The starting design is a 75-residue helical minibinder set against a Fis family transcriptional regulator from Burkholderia. All structures and effects described here are model predictions, plausible but untested by experiment.

Target sequence: MLVRCSPITINRITELRNTTACPHIMSRKNRGRTPLTKEMLLPMSASAVRKLSLENHLMLAVLKSGQGNKDAMVSLLRVLYMTWFLSERTEPVTDVATLLDVESSLETSIEAAAQGLGWQLSDEIVSAIEHVLLGFDRLISYAPKYRYQEAWDRLCRFVASERQSPLPDSQLGKV

Starting binder sequence: MTLFERIKKVMKEDEEAKGYIKIADEAVEEGNISFALVVAYFFLKQYIKENDDVDDEVYDYLKEAKKVADKYMAQ

A model of the two together, with the target as the first chain:
């Protein structure tokens, strides 16, 4: 008889929704009216950029180790979508085809983990993920904080939606 | 026992920490104890978020590791 451990369904969108701090998702009226302060027109501090960058690159290293975990995988997925939302209104730092390749590879890895095969990355996608992380580092180093907040709000709306991907031409969720 | 060795005992009890342990051990082998503690700091942040009943000593470890991580990241 199987032990009563039912596997939890692991799904890219569900895990992203569950781990993304979205206190404003319930009230658009309250969220979109935050007045711009002088501080919000400035980018985050160099120290804050270094902290986010180090954390993100560490998550990649954890996954490359062959001994990754769910939090690391979902963190990379979040950075992928934040990179898209931050770059959508500026000149892109990473082309869309690269973002799509990373998204597809992360989906494959999450599906494998759901089947009990561990939290790992294919070797051939690691370089592309590194490019995405470096692009994210650049974007957050000069984006005004209000732009970062707007990108975060768009991420929150995406995870609350029925959409399977915010990326153009993504094949995820299609038969 | 060193701070890192105390944190590593917590890490060894958590299946989610295996990747962190590998990276931290490599840093120690290279003589970079500060970076090993940065790795441990990020593990402890995740650990506290994911667990409801965390021993008080783990919060003390987080405070100490944060000092090292903040200094490391300020450079």
């Amino acid at each position: 008889m199987l032990v009563r451990c039912s596997p939890i369904t692991i799904n890219r969108i569900t895990e992203l929704r569950n781990t993304t701090a979205c206190p404003h998702i319930m009230s658009r009226k309250n969220r979109g009216r935050t007045p711009l302060t002088k501080e919000m027109l400035l980018p985050m501090s160099a120290s804050a950029v270094r902290k986010l960058s180090l954390e993100n690159h560490l998550m990649l290293a954890v996954l490359k180790s062959g001994q990754g975990n769910k939090d690391a995988m979902v963190s990379l997925l979040r950075v992928l979508y934040m990179t898209w939302f931050l770059s959508e209104r500026t000149e892109p730092v990473t082309d869309v085809a690269t973002l799509l390749d990373v998204e597809s590879s992360l989906e494959t890895s999450i599906e494998a983990a759901a089947q009990g095969l561990g939290w790992q990355l294919s070797d051939e996608i690691v370089s592309a993920i590194e490019h995405v992380l470096l692009g994210f580092d650049r974007l957050i180093s000069y984006a005004p904080k209000y732009r970062y907040q707007e990108a975060w709000d768009r991420l929150c709306r995406f995870v609350a939606s029925e959409r399977q991907s915010p990326l153009p031409d993504s094949q995820l969720g299609k038969v | 026992m060193t701070l890192f060795e105390r944190i590593k005992k917590v890490m060894k009890e958590d299946e989610e920490a295996k990747g962190y342990i590998k990276i931290a051990d490599e840093a120690v082998e290279e003589g970079n104890i500060s970076f090993a503690l940065v790795v441990a700091y990020f593990f402890l942040k995740q650990y506290i978020k994911e667990n409801d009943d965390v021993d008080d000593e783990v919060y003390d470890y987080l405070k100490e590791a944060k000092k090292v991580a903040d200094k490391y990241m300020a450079q």

The binder's second and third helices cover a hydrophobic helical surface formed by target Leu54, Leu58, Met59, Ala61 and Val62. The second also meets target loop residues Gln67 and Asn69, while the fourth lies against target Arg50 and Lys51. Each variant is made from the best design so far, called the template. Residues belong to the binder unless assigned to the target.

The first variant changes valine 39 to leucine, at a third-helix position resting on target Leu58. The predicted effect on binding, judged against the template, is a large reduction. The variant cannot be placed reliably on the target, but the longer leucine may overfill a space suited to valine.

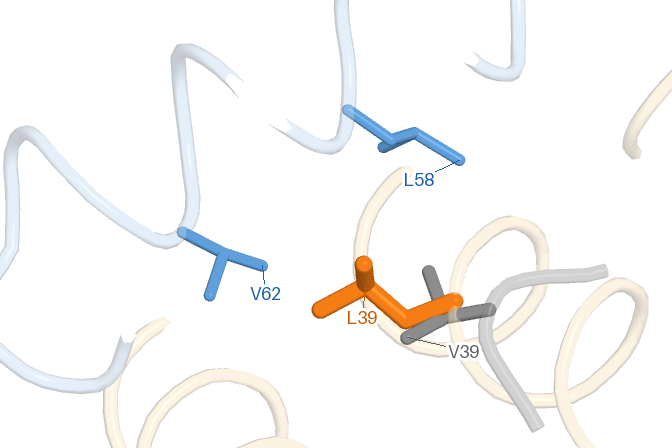
Valine 39 (gray) to leucine (orange), with target Leu58 and Val62 (blue). These views use one predicted model apiece and draw its polar contacts as dashes; some don't hold up in repeat predictions, and the text doesn't count them.

Phenylalanine 42 to arginine replaces a third-helix ring lying across target Lys51, Leu54, Glu55 and Leu58. Predicted affinity decreases sharply relative to the template. No dependable complex emerges, probably because a flexible, charged side chain is a poor cover for the target's leucines.

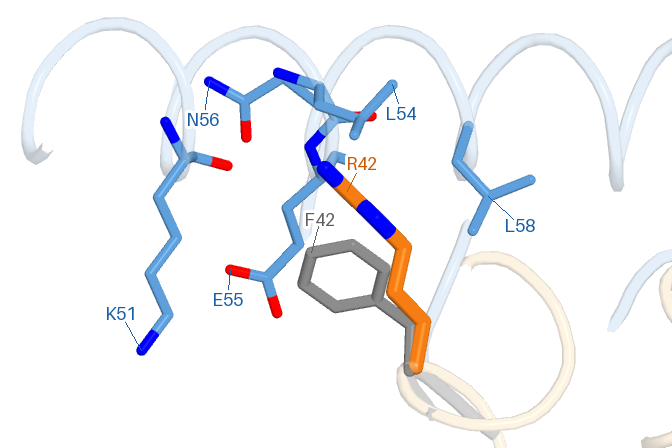
Phenylalanine 42 to arginine, overlaid on the template's pose, with target Lys51, Leu54, Glu55 and Leu58.

Valine 38 to isoleucine lengthens a third-helix side chain that meets target Leu54. The computed consequence is strengthened binding, and this variant becomes the template. Ile38 keeps the branched, hydrophobic character of valine but only grazes target Leu54, so the contacts do not explain the gain.

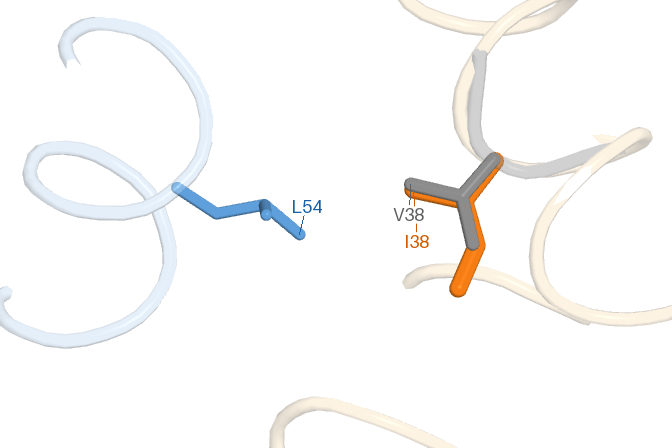
Valine 38 to isoleucine, with target Leu54.

Lysine 45 to valine is paired with methionine 73 to glutamate. Lys45 sits near the similarly charged target Lys51; Met73, in the fourth helix, contacts target Arg50, Lys51 and Leu54. Carrying both substitutions, the binder is predicted to be severely impaired relative to the template. Val45 finds no stable partner, and Glu73 keeps the backbone hydrogen bond to target Arg50 but rests only against target Lys51. Elsewhere, Lys22 settles against target Ser65 and Tyr20 leaves target Val62. Lost hydrophobic contact may outweigh any relief of repulsion, although neither substitution is isolated.

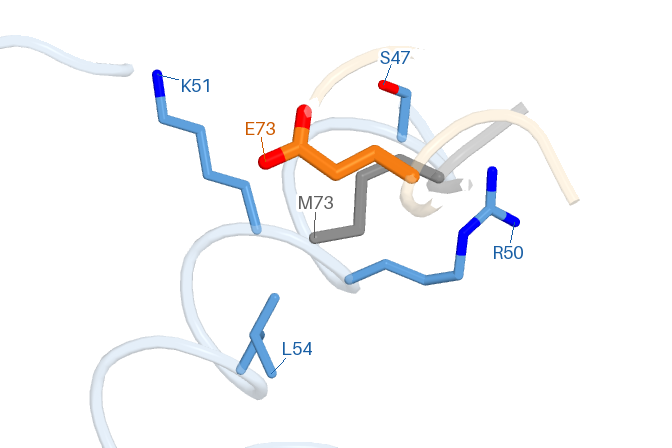
Methionine 73 to glutamate, with target Ser47, Arg50, Lys51 and Leu54.

In the second helix, lysine 18 to alanine accompanies glycine 19 to glutamine. Lys18 leans on target Gln67, whose backbone hydrogen-bonds to that of Gly19. In the model, this variant performs far worse than the template. Its position is uncertain; either trimming the lysine or crowding the close backbone approach could be responsible.

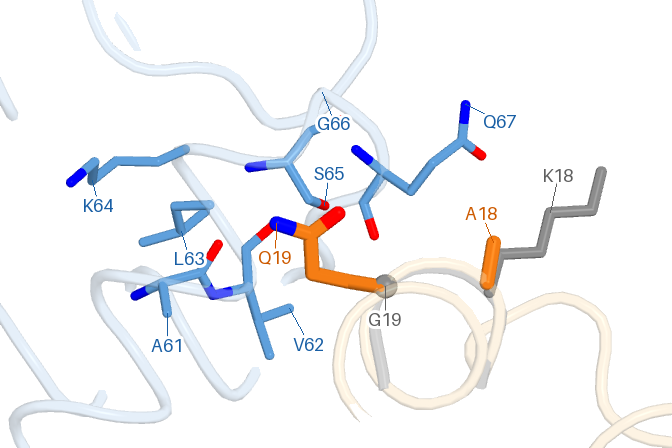
Lysine 18 to alanine and glycine 19 to glutamine, overlaid on the template's pose, with target Ala61 through Gln67.

Glutamine 46 to tyrosine introduces a ring where the third helix touches target Asp71. Compared with the template, predicted binding is weaker. Tyr46 still touches that aspartate, which gains a salt bridge to Lys49 and is no longer close to Glu50. These changes look favorable and leave the decline unexplained.

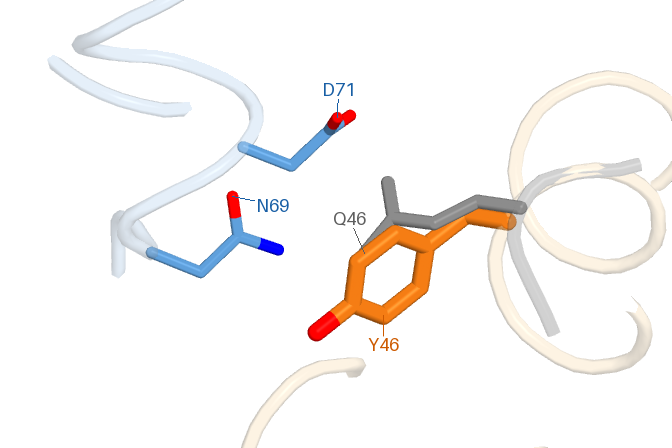
Glutamine 46 to tyrosine, with target Asn69 and Asp71.

Lysine 22 to histidine alters a second-helix residue that hydrogen-bonds to the backbone of target Ser65. The expected effect is a reduction in binding from the template's level. His22 merely brushes target Ser65 and Gln67, suggesting that the shorter, stiffer side chain cannot reach far enough to keep the bond.

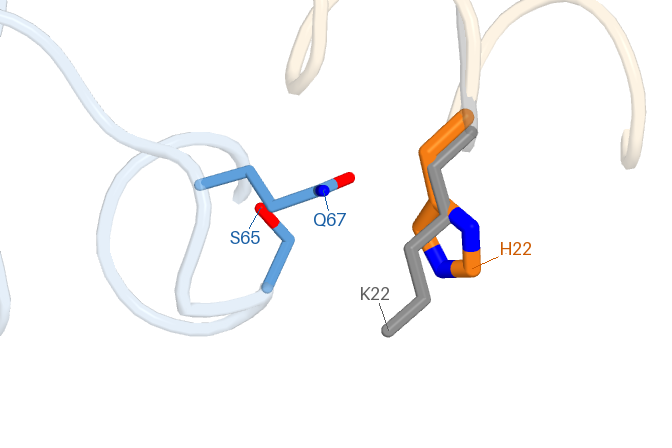
Lysine 22 to histidine, with target Ser65 and Gln67.

Phenylalanine 35 to histidine comes with phenylalanine 42 to alanine, both in the third helix. Phe35 skims target Leu54, whereas Phe42 spans target Lys51, Leu54, Glu55 and Leu58. Computed affinity falls far below the template's. No reliable arrangement is found. Removing the extensively engaged Phe42 ring is a plausible cause, though His35 may contribute.

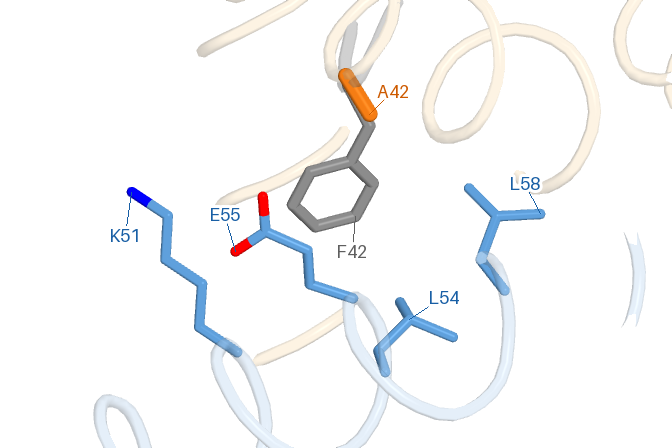
Phenylalanine 42 to alanine, overlaid on the template's pose, with target Lys51, Leu54, Glu55 and Leu58.

Isoleucine 23 to phenylalanine is combined with phenylalanine 42 to tyrosine. Ile23, in the second helix, sits against target Leu58, Ala61 and Val62, sharing that leucine with Phe42. The predicted consequence is greatly weakened binding relative to the template. The complex is poorly defined. Both side chains grow and may crowd the hydrophobic surface, but their effects cannot be separated.

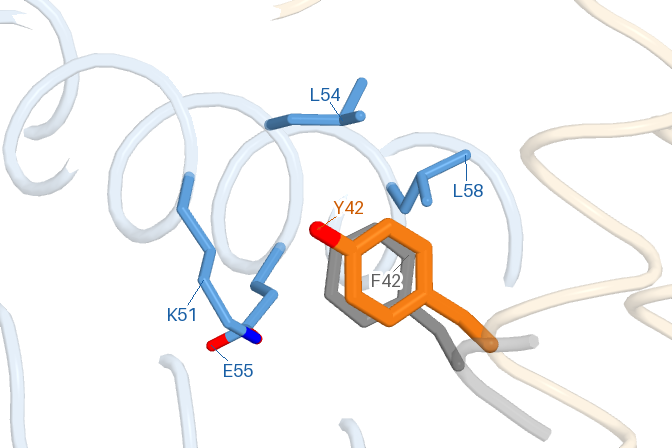
Phenylalanine 42 to tyrosine, with target Lys51, Leu54, Glu55 and Leu58.

Tyrosine 41 to histidine exchanges a third-helix residue that both lies against target Lys51 and hydrogen-bonds to it. With this substitution, modelled binding is heavily impaired in relation to the template. His41 makes only glancing contact and no hydrogen bond, which suggests that the reach of tyrosine's ring and hydroxyl matters.

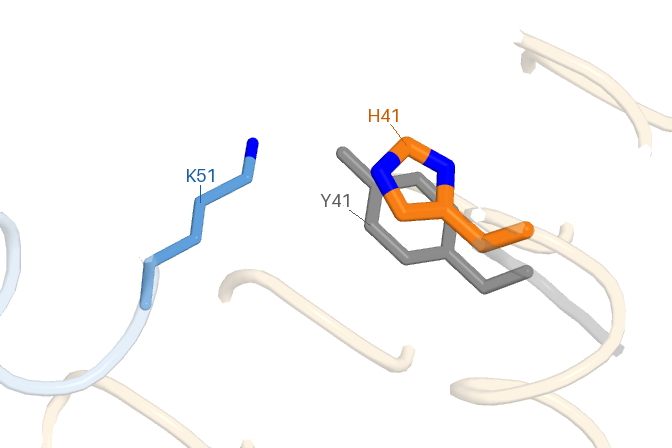
Tyrosine 41 to histidine, with target Lys51.

Methionine 73 to aspartate puts a short acid where methionine meets target Arg50, Lys51 and Leu54. The variant is predicted to perform much worse than the template. It has no trustworthy placement on the target. Despite the positive charges nearby, this position may favor nonpolar packing over a carboxylate, consistent with the earlier glutamate variant.

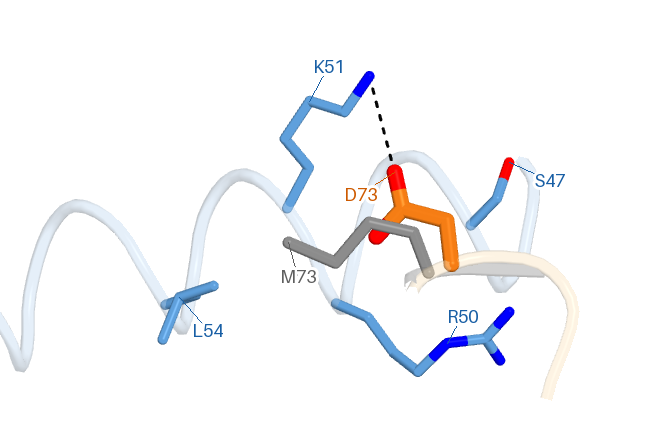
Methionine 73 to aspartate, with target Ser47, Arg50, Lys51 and Leu54.

Glutamate 16 to asparagine neutralizes a second-helix residue that touches target Asn69 and makes a backbone hydrogen bond to it. Set against the template, computed binding is stronger, and the substitution is carried forward with Ile38. Asn16 makes the same contacts, so they offer no explanation; the smaller, uncharged side chain may simply sit more comfortably beside the loop.

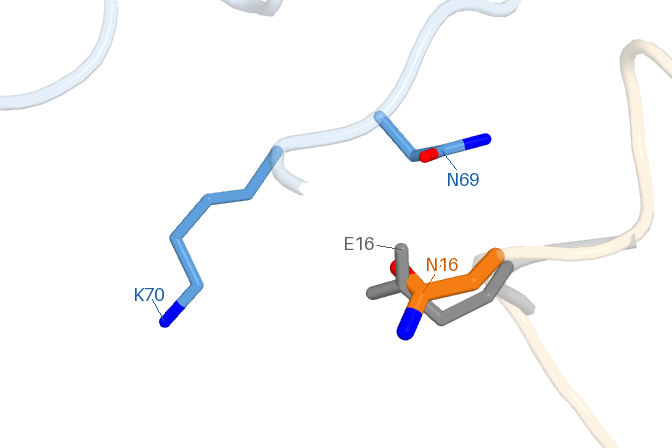
Glutamate 16 to asparagine, with target Asn69 and Lys70.

Lysine 18 to threonine is joined by alanine 74 to glutamate. Lys18 rests on target Gln67, and Ala74, in the fourth helix, lightly contacts target Arg50. Judged against the template, the predicted effect is reduced binding. Thr18 retains its partner and Glu74 adds a hydrogen bond to target Ser47, so the contacts neither account for the loss nor single out a substitution.

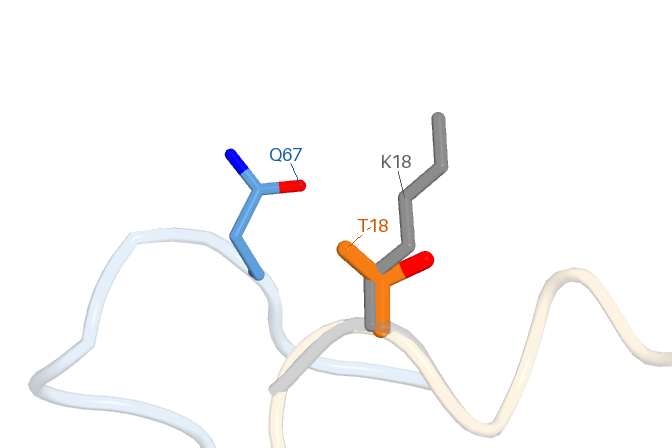
Lysine 18 to threonine, with target Gln67.

Glycine 19 to methionine adds a side chain where the binder's backbone bonds to that of target Gln67. Expected affinity drops steeply relative to the template. The model yields no convincing complex. Together with the earlier glutamine variant, this suggests that the close approach needs glycine, although small side chains remain untested.

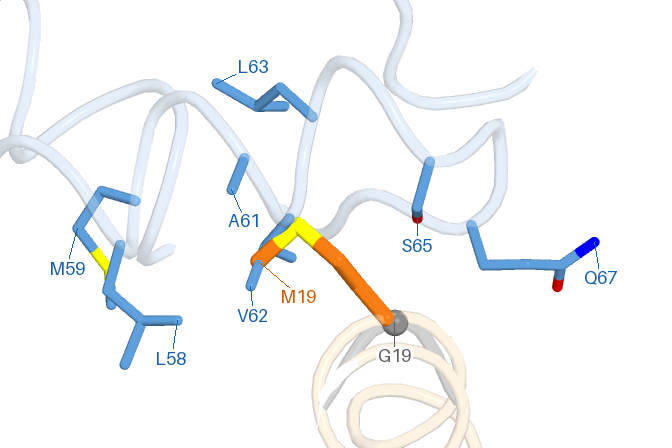
Glycine 19 to methionine, overlaid on the template's pose, with target residues including Ala61, Val62, Ser65 and Gln67.

Tyrosine 41 to arginine revisits the ring that contacts and hydrogen-bonds to target Lys51. The modelled consequence is much weaker binding than the template's. Arg41 holds no lasting contact, and Lys45 loses a salt bridge to target Glu55. Phe42 trades target Lys51 and Leu54 for target Met59, while Phe35 closes on target Leu54. As with histidine, losing the tyrosine's interactions probably matters, here perhaps compounded by charge repulsion.

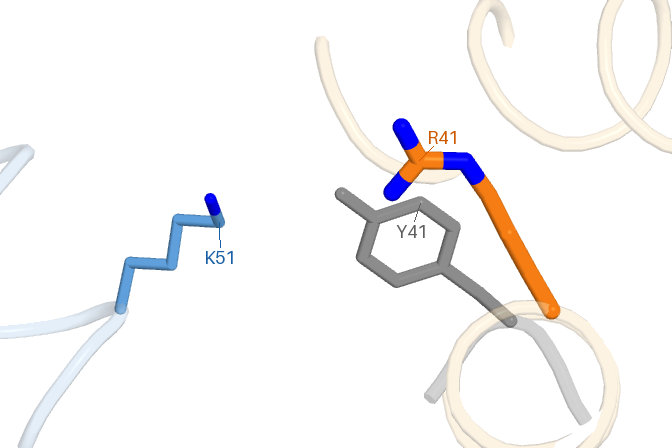
Tyrosine 41 to arginine, with target Lys51.

Glutamate 50 to asparagine is made alongside methionine 73 to valine. Glu50, in the third helix, lies near the likewise negative target Asp71, and Met73 now contacts target Ser47, Arg50, Lys51 and Leu54. Carrying both, the binder improves on the template in predicted binding, and both are kept. Asn50 hydrogen-bonds to target Asp71 in place of Gln46. Val73 gives up target Leu54 but preserves the other contacts, including the backbone bond to target Arg50, while Ile38 settles onto that leucine. Target Lys51 parts from Phe42 and Lys45, gaining a salt bridge with Asp70 and a like-charged neighbor in Lys66. Exchanging repulsion for a hydrogen bond at position 50 plausibly helps, but neither substitution can be credited alone.

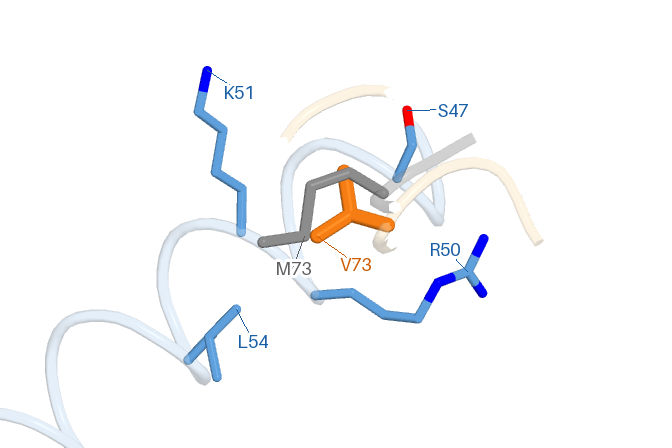
Methionine 73 to valine, with target Ser47, Arg50, Lys51 and Leu54.

This variant is the best overall. It carries Asn16, Ile38, Asn50 and Val73, has a confidently modelled interface, and is predicted to bind far better than the starting design.

Final binder sequence: MTLFERIKKVMKEDENAKGYIKIADEAVEEGNISFALIVAYFFLKQYIKNNDDVDDEVYDYLKEAKKVADKYVAQ

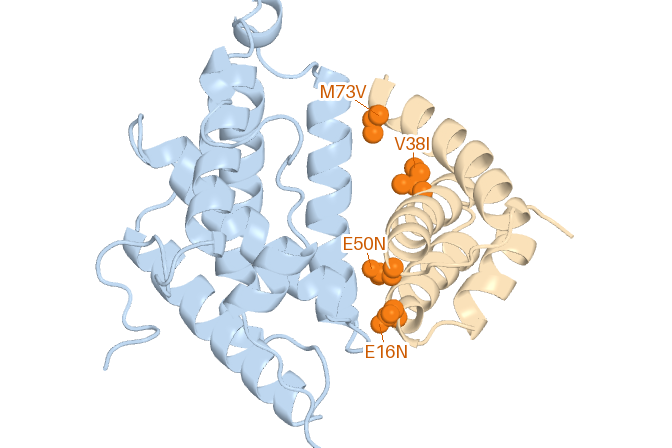
The final complex, with the target pale blue, the binder pale orange and the substituted side chains as orange spheres.

The predictions favor a closely fitted hydrophobic cover over the target helix from Leu54 to Val62, supplied by binder Tyr20, Ile23, Ile38, Val39, Phe42 and Tyr72. Within it they prefer isoleucine at 38, compact valine at 39 and phenylalanine at 42. Around this core they favor glycine at 19 for the backbone bond to target Gln67, a long hydrogen-bond donor at 22 for target Ser65, and tyrosine at 41 for target Lys51. Neutral amides at 16, 46 and 50 appear to suit the region of target Asn69 and Asp71, and a nonpolar residue suits 73, although Asn50 and Val73 are supported only as a pair. The predictions argue against added bulk at 19, 39 or 46, histidine at 22 or 41, arginine at 41 or 42, and an acid at 73, however inviting the target's nearby positive charges seem.